Side-chain requirements of a minibinder directed at bacterial TsaE

The binder covered a surface of TsaE made largely of loops, including a glycine-rich loop leading into a helix, with aromatic side chains on one flank and an acidic turn on the other. TsaE is a bacterial protein involved in the threonylcarbamoyladenosine modification of tRNA.

Target sequence: MDQSSETRSPQQTVETARAFAASIRPGDVIALSGPLGAGKTLFARGVIAALQGGLDTFQGSPTFALVQEYLTAAFPVYHFDFYRIRNARELFDIGWDEYCSGRAVCIVEWAERFPEVLPGHTRWVTFEITGDELRVIRFSQPGQRGL

Starting sequence of the 90-residue helical binder: SRRRELERKLIKMDREGASLEDIRELAKEVEEVFSEEDRKFLESVIEWMGDPGLFAKLLNEVLELGDMSVAKAYEEAHKKDPERFKYSNS

All structures were computed, and each effect reported here reflects a prediction model's assessment of the interface rather than a measurement.

At the start, binder helix 4 occupied the centre of the site, where its Lys57 formed a salt bridge with target Asp81 and lay against Leu36, Thr63, Tyr83 and Trp110. Helix 1 reached target Asp132 and Glu133, while helices 5 and 6 gathered around target Phe64. Each trial was built on, and compared with, the best design so far, termed the parent sequence.

1. The edit Ser88Tyr enlarged a binder loop residue that only grazed target Arg86. With it in place, the binder was predicted to underperform the parent sequence. The tyrosine lay against target Leu66 and Arg84, added contacts that did not explain the decline.

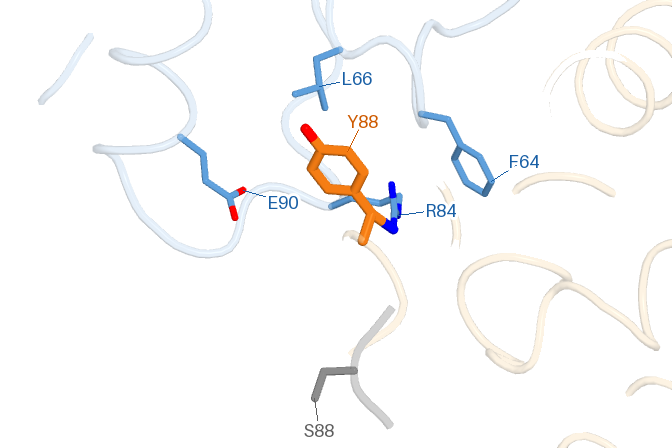
Ser88Tyr near target Phe64, Leu66, Arg84 and Glu90, with the earlier binder laid onto the new pose (old side chain gray, new orange, target residues blue). Only one of the repeated predictions is pictured each time, with dashes for its possible hydrogen bonds; the text goes by what most predictions agree on, which may be fewer bonds.

2. Gly53Ile altered a helix 4 residue that brushed target Tyr83, and Lys86Gln a helix 6 residue without a consistent partner. Together they seemed to diminish predicted affinity. The variant could not be placed reliably on the target. A branched side chain may have crowded Tyr83, but the edits were not tested separately.

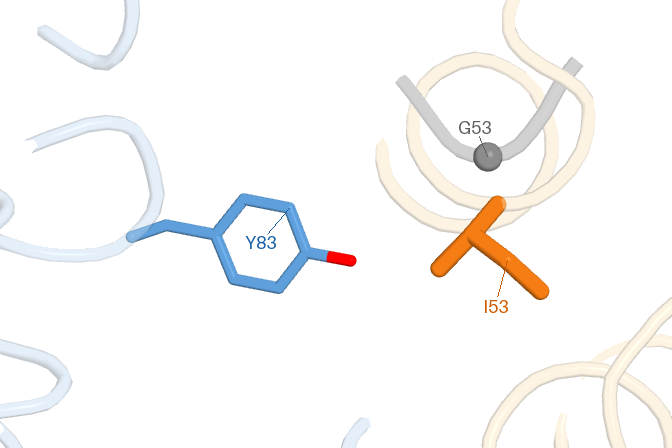
Gly53Ile beside target Tyr83.

3. Glu61Ile replaced a helix 4 glutamate that rested against target Thr41, Gly60 and Ser61 and hydrogen-bonded to the serine's side chain and backbone. The change hurt modelled binding severely. No dependable pose emerged, possibly because isoleucine cannot satisfy those polar groups.

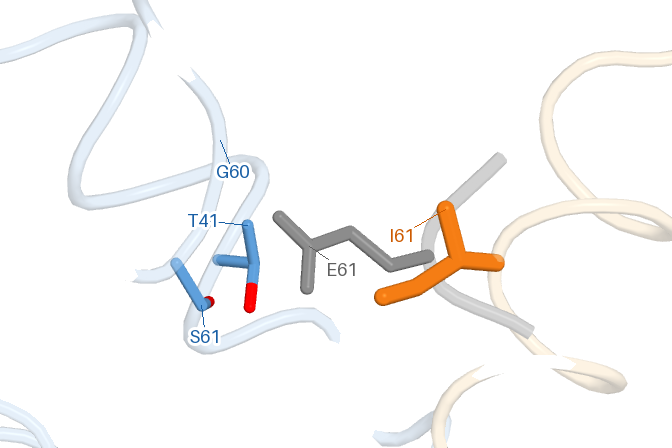
Glu61Ile with target Thr41, Gly60 and Ser61.

4. Glu61Leu exchanged the same partner of target Ser61 for leucine. The resulting binder fell far below the parent sequence in the prediction, and its placement was again uncertain. The similar result with differently branched side chains suggested that lost polarity mattered more than shape.

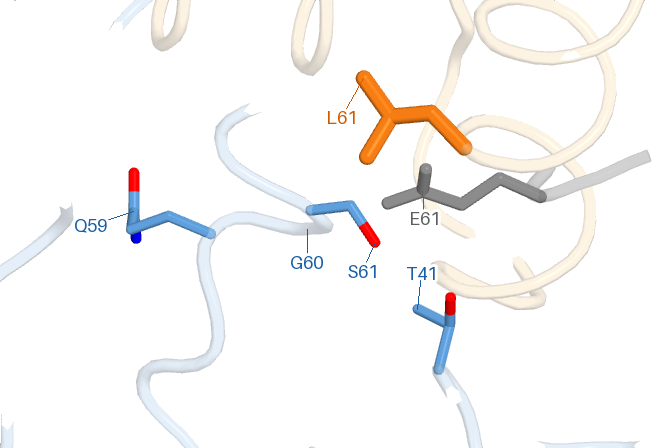
Glu61Leu, laid onto the earlier design's pose, with target Thr41, Gln59, Gly60 and Ser61.

5. Glu7Gln neutralized a helix 1 residue with no stable target contact, while Glu61Asp shortened the side chain bonded to target Ser61. The pair seemed to enhance predicted affinity greatly and was carried forward. Gln7 lightly touched target Gly37, and Asp61 only skimmed Thr41, Ser61 and Thr63. Elsewhere, binder Arg4 shifted its packing from target Glu133 to Pro10, binder Arg8 settled against Asp132, and the backbone of binder Gly53 bonded to Tyr83, while binder Tyr74 lost its hydrogen bond to Thr63. A shorter acid may have let the binder seat better while keeping this spot polar, although neither edit could be credited alone.

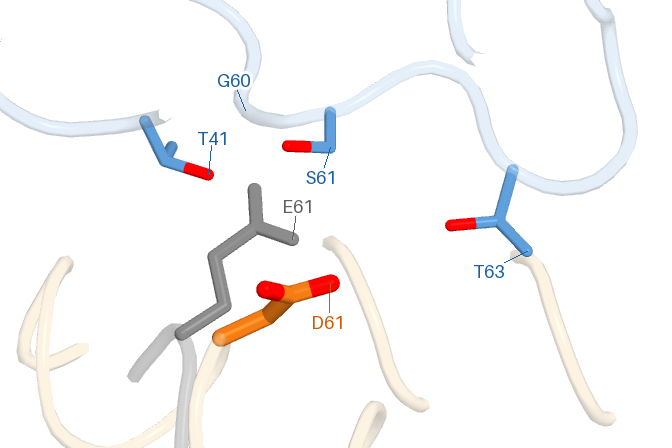
Glu61Asp with target Thr41, Gly60, Ser61 and Thr63.

6. Asn60Gln lengthened a helix 4 amide that lay against target Leu36. The change was very damaging to computed binding. Gln60 reached Gly37 as well as Leu36, and binder Arg4 lost contact with target Pro10. There may have been too little room beside the glycine-rich loop for another methylene.

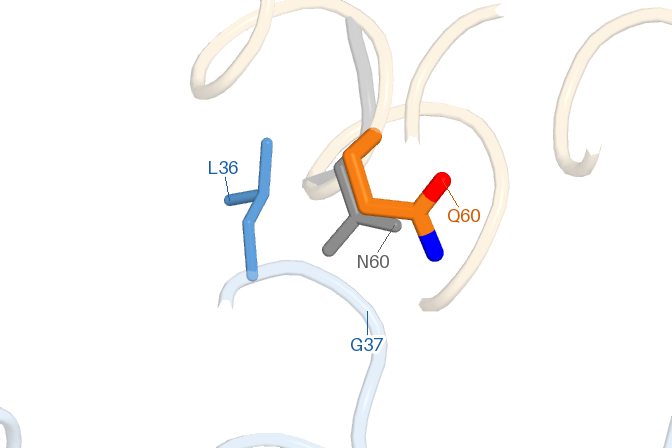
Asn60Gln with target Leu36 and Gly37.

7. Val70Ser changed a helix 5 residue that had initially touched target Gly60 but by now had no persistent contact. With serine in place, the binder was predicted to outperform the parent sequence, and replaced it. Ser70 hydrogen-bonded to the backbone of target Ser61. Binder Lys57 also gained a bond to Ser61, while binder Glu64 bonded to the backbone of target Leu42 and Leu65 packed against that leucine. A small hydroxyl probably suited the exposed loop backbone better than valine's methyl groups.

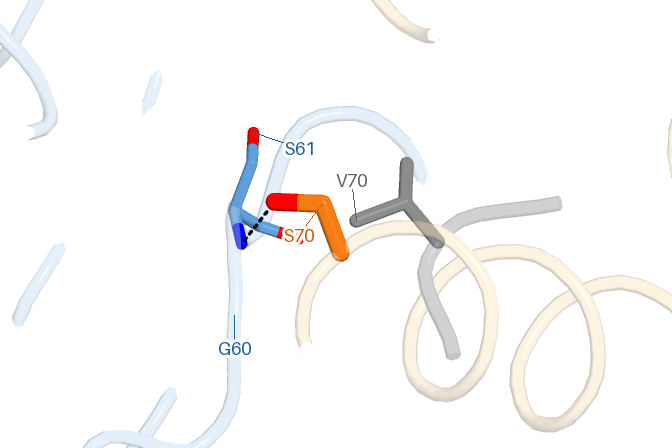
Val70Ser with target Gly60 and Ser61.

8. Lys9Arg in helix 1 and Ile23Leu in helix 2 were conservative edits at positions lacking regular target contact. They seemed to leave predicted affinity intact and were not retained. Neither new residue engaged the target, which likely accounted for the result.

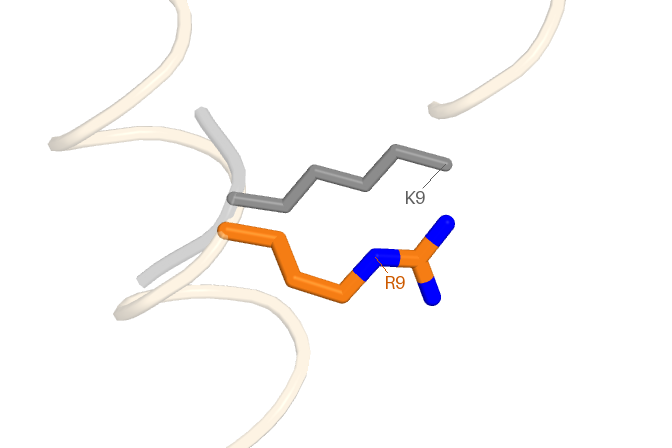
Lys9Arg, with no target residue near enough to be drawn.

9. Ser69Thr and Tyr74Leu both lay in helix 5, where the serine had grazed target Phe58, Gln59 and Gly60 and the tyrosine had rested on Thr63 and Phe64. The combined change hurt modelled binding. Thr69 packed against Gln59 and Gly60, whereas Leu74 kept only Phe64. Loss of the aromatic ring was a plausible cause, though this trial could not separate the edits.

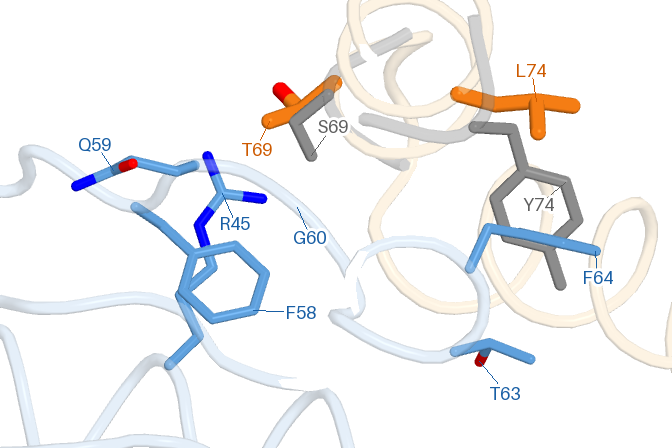
Ser69Thr and Tyr74Leu with target Phe58, Gln59, Gly60, Thr63 and Phe64.

10. Glu64Phe replaced the helix 4 residue bonded to the backbone of target Leu42, and Phe85Trp enlarged a helix 6 residue touching target Phe64. With both in place, the binder was computed to underperform the parent sequence. The new phenylalanine met Leu42 without the hydrogen bond, Trp85 contacted target Phe64 and Arg84, and binder Lys57 lost its bond to Ser61. Backbone amides at the start of a helix favor a carboxylate, so removing Glu64 may have been costly, but the tryptophan could also have contributed.

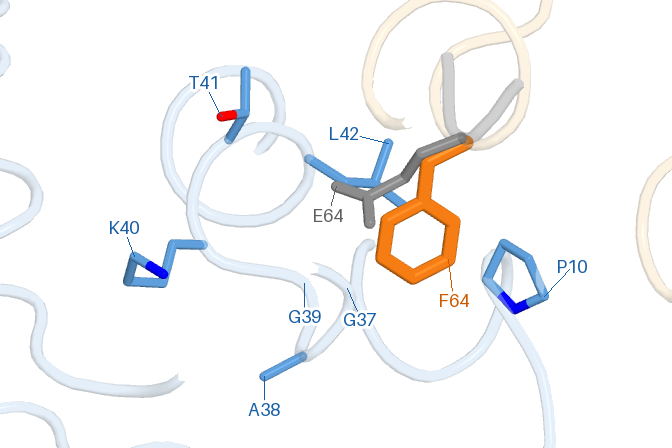
Glu64Phe with target Pro10 and the segment from Gly37 to Leu42.

11. Arg8Lys altered a helix 1 residue that lay against target Asp132 and formed a salt bridge with Glu133. Predicted affinity appeared unchanged, and the parent sequence was kept. Lys8 paired with Asp132 instead, suggesting that one ion pair could stand in for the other.

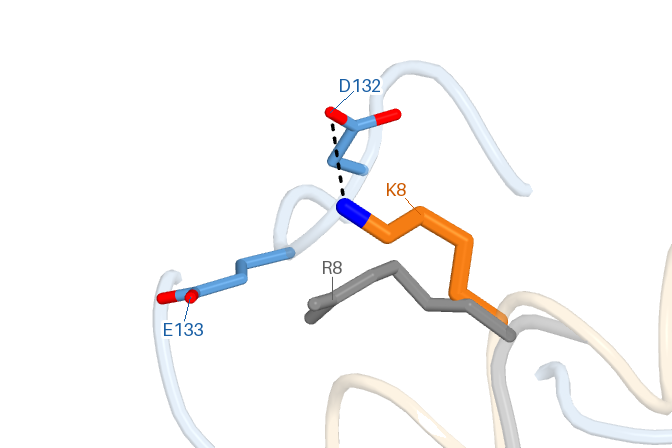
Arg8Lys with target Asp132 and Glu133.

12. Tyr74Leu, now made alone, removed the ring that lay on target Thr63 and Phe64. The change weakened modelled binding. Leucine again kept only Phe64, although binder Asp61 gained a hydrogen bond to target Ser61 and binder Glu64 one to the Thr41 backbone. This edit could therefore account for the decline in trial 9, probably because leucine covered the patch less fully than a broad ring.

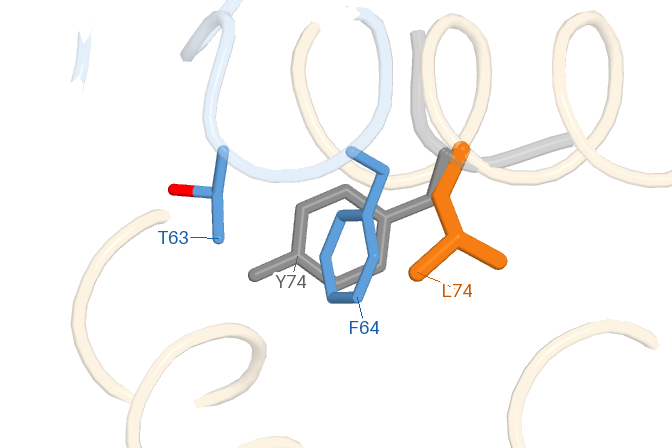
Tyr74Leu with target Thr63 and Phe64.

13. Arg8Asn removed the binder charge paired with target Glu133, and Arg84Trp replaced a helix 6 arginine lying near the target's own Arg84. With both edits, the binder was predicted to match the parent sequence, which was retained. Asn8 bonded to the backbone of target Asp132, and Trp84 lay against target Phe64 and Arg84. Among other shifts, binder Arg4 approached the like-charged target Arg135, and binder Tyr74 left Thr63. Gains and losses may have cancelled.

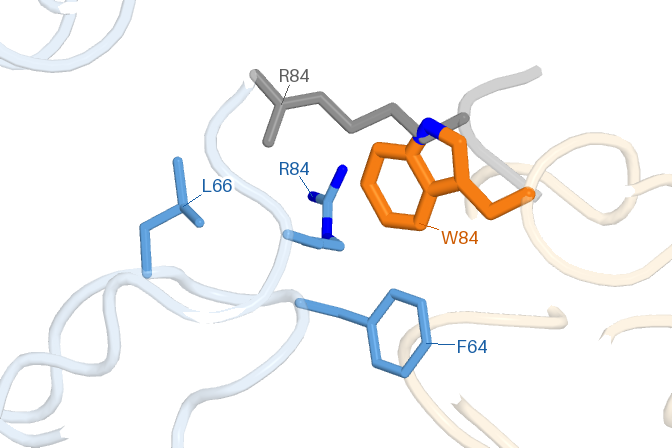
Binder Arg84Trp with target Phe64, Leu66 and Arg84.

14. Ser88Gly removed the side chain of a loop residue that now had no lasting target contact. It seemed to preserve computed affinity and was not adopted. Glycine was equally unengaged, so the serine appeared dispensable, even though tyrosine had been unfavorable here.

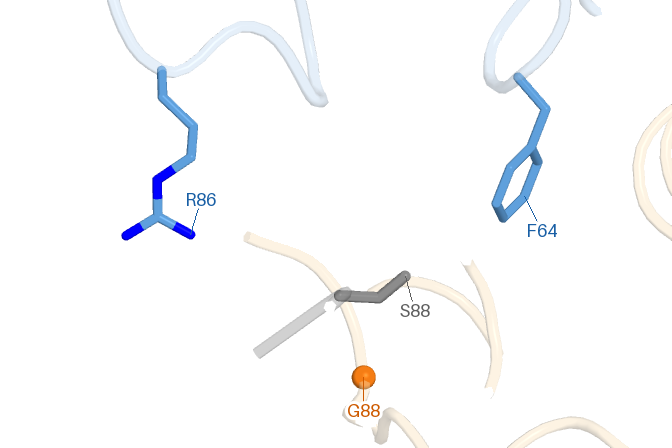
Ser88Gly with target Phe64 and Arg86.

15. Gln7Ser shortened the helix 1 residue that brushed target Gly37. The change was neutral for predicted binding and was set aside. Ser7 had no regular partner, and the backbone of binder Leu65 gained a bond to target Arg45. Glutamine itself thus seemed unnecessary for the gain in trial 5, although removal of the Glu7 charge might still have mattered.

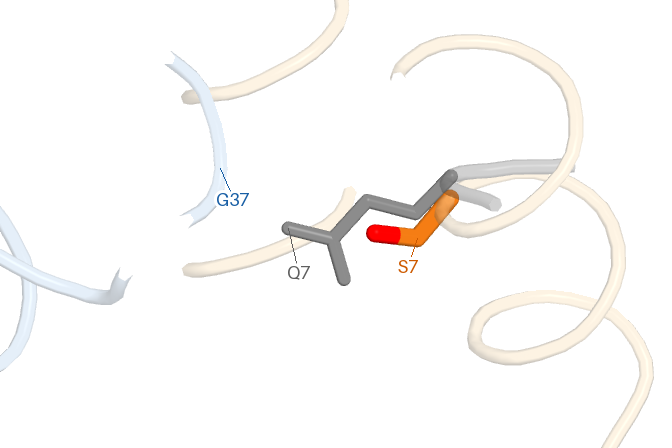
Gln7Ser beside target Gly37.

16. Asp67Glu extended a binder loop residue that formed a salt bridge with target Arg45. With glutamate in place, the binder was expected to underperform the parent sequence. The salt bridge persisted and binder Arg84 gained contact with target Phe64, so the contacts offered no clear explanation. Ordering a more flexible side chain may have carried a cost.

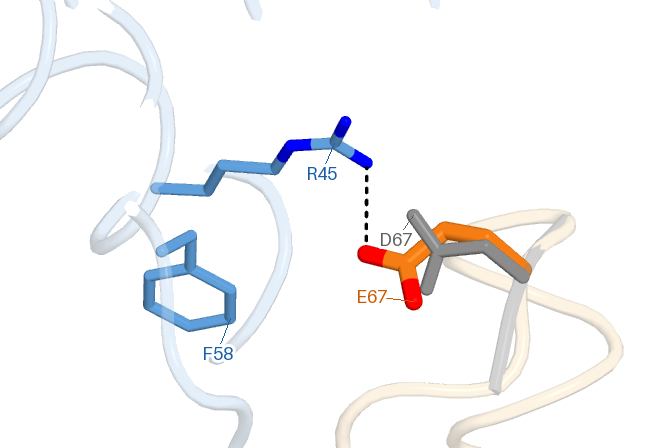
Asp67Glu with target Arg45 and Phe58.

17. Ala73Leu added bulk where helix 5 met target Gly60. It seemed to leave modelled affinity intact and was not kept. Leu73 still lay on Gly60. Binder Glu64 and Leu65 gained hydrogen bonds to target Thr41 and Arg45, respectively, perhaps offsetting the lost bond of binder Lys57 to Ser61 and the lost packing of Tyr74 on Thr63.

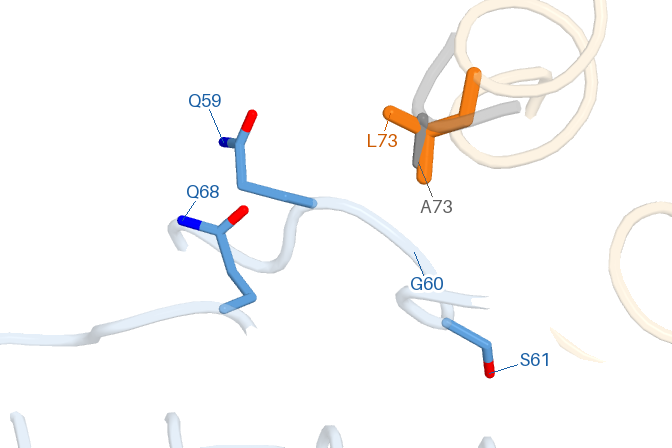
Ala73Leu with target Gln59, Gly60, Ser61 and Gln68.

18. Leu65Met changed a helix 4 residue nestled against target Thr41, Leu42 and Phe58. The change made little difference to predicted binding, and the parent sequence stood. Methionine kept those partners and added Arg45, while a hydrogen bond to target Ser61 passed from binder Lys57 to Asp61. The patch apparently accepted either hydrophobic side chain.

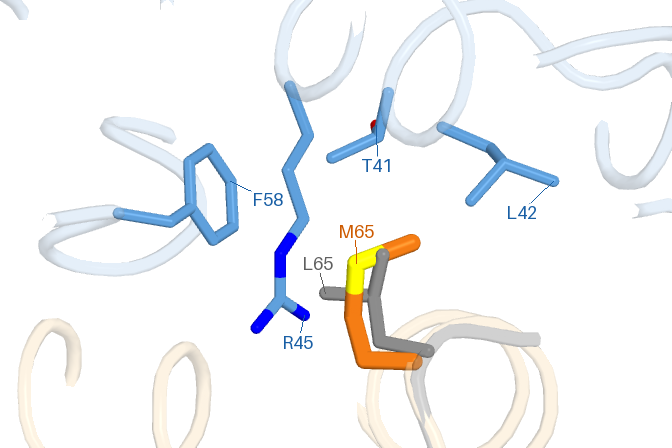
Leu65Met with target Thr41, Leu42, Arg45 and Phe58.

The best design overall arose in trial 7. It carried Glu7Gln, Glu61Asp and Val70Ser, had a confidently modelled interface, and was predicted to bind far better than the starting design.

Final sequence: SRRRELQRKLIKMDREGASLEDIRELAKEVEEVFSEEDRKFLESVIEWMGDPGLFAKLLNDVLELGDMSSAKAYEEAHKKDPERFKYSNS

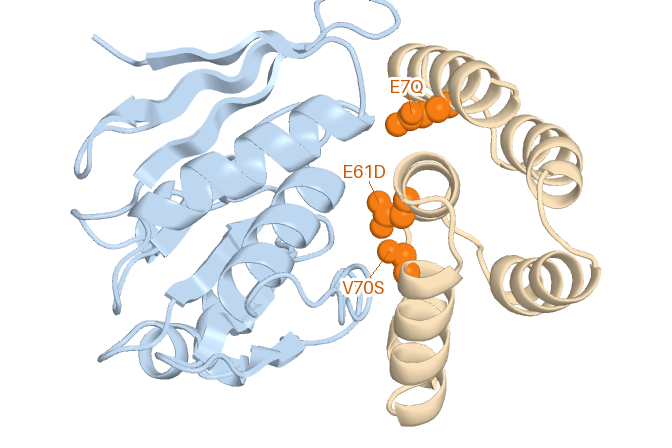
The whole final complex, with the target pale blue, the binder pale orange and side chains that differ from the start as orange spheres.

The final interface centred on binder Lys57 paired with target Asp81, with binder Leu54, Tyr74, Ala77 and Phe85 surrounding target Phe64. Binder Ile11 and Asp14 covered the glycine-rich loop, and Arg4 and Arg8 met the acidic turn. Several of these positions were never varied, so their importance was inferred from the structure alone.

The predictions favored short polar side chains facing the target's loops, namely asparagine at binder position 60, serine at 70 and probably aspartate at 61. They also favored aspartate at 67 opposite target Arg45, tyrosine at 74 and, less certainly, glutamate at 64. Position 65 accepted leucine or methionine, and positions 7, 8 and 73 allowed some variation. They argued most strongly against aliphatic residues at 61 and a longer amide at 60, and also against a longer acid at 67, leucine at 74 and tyrosine at 88. On this surface, polar groups of suitable length did more for predicted binding than added bulk.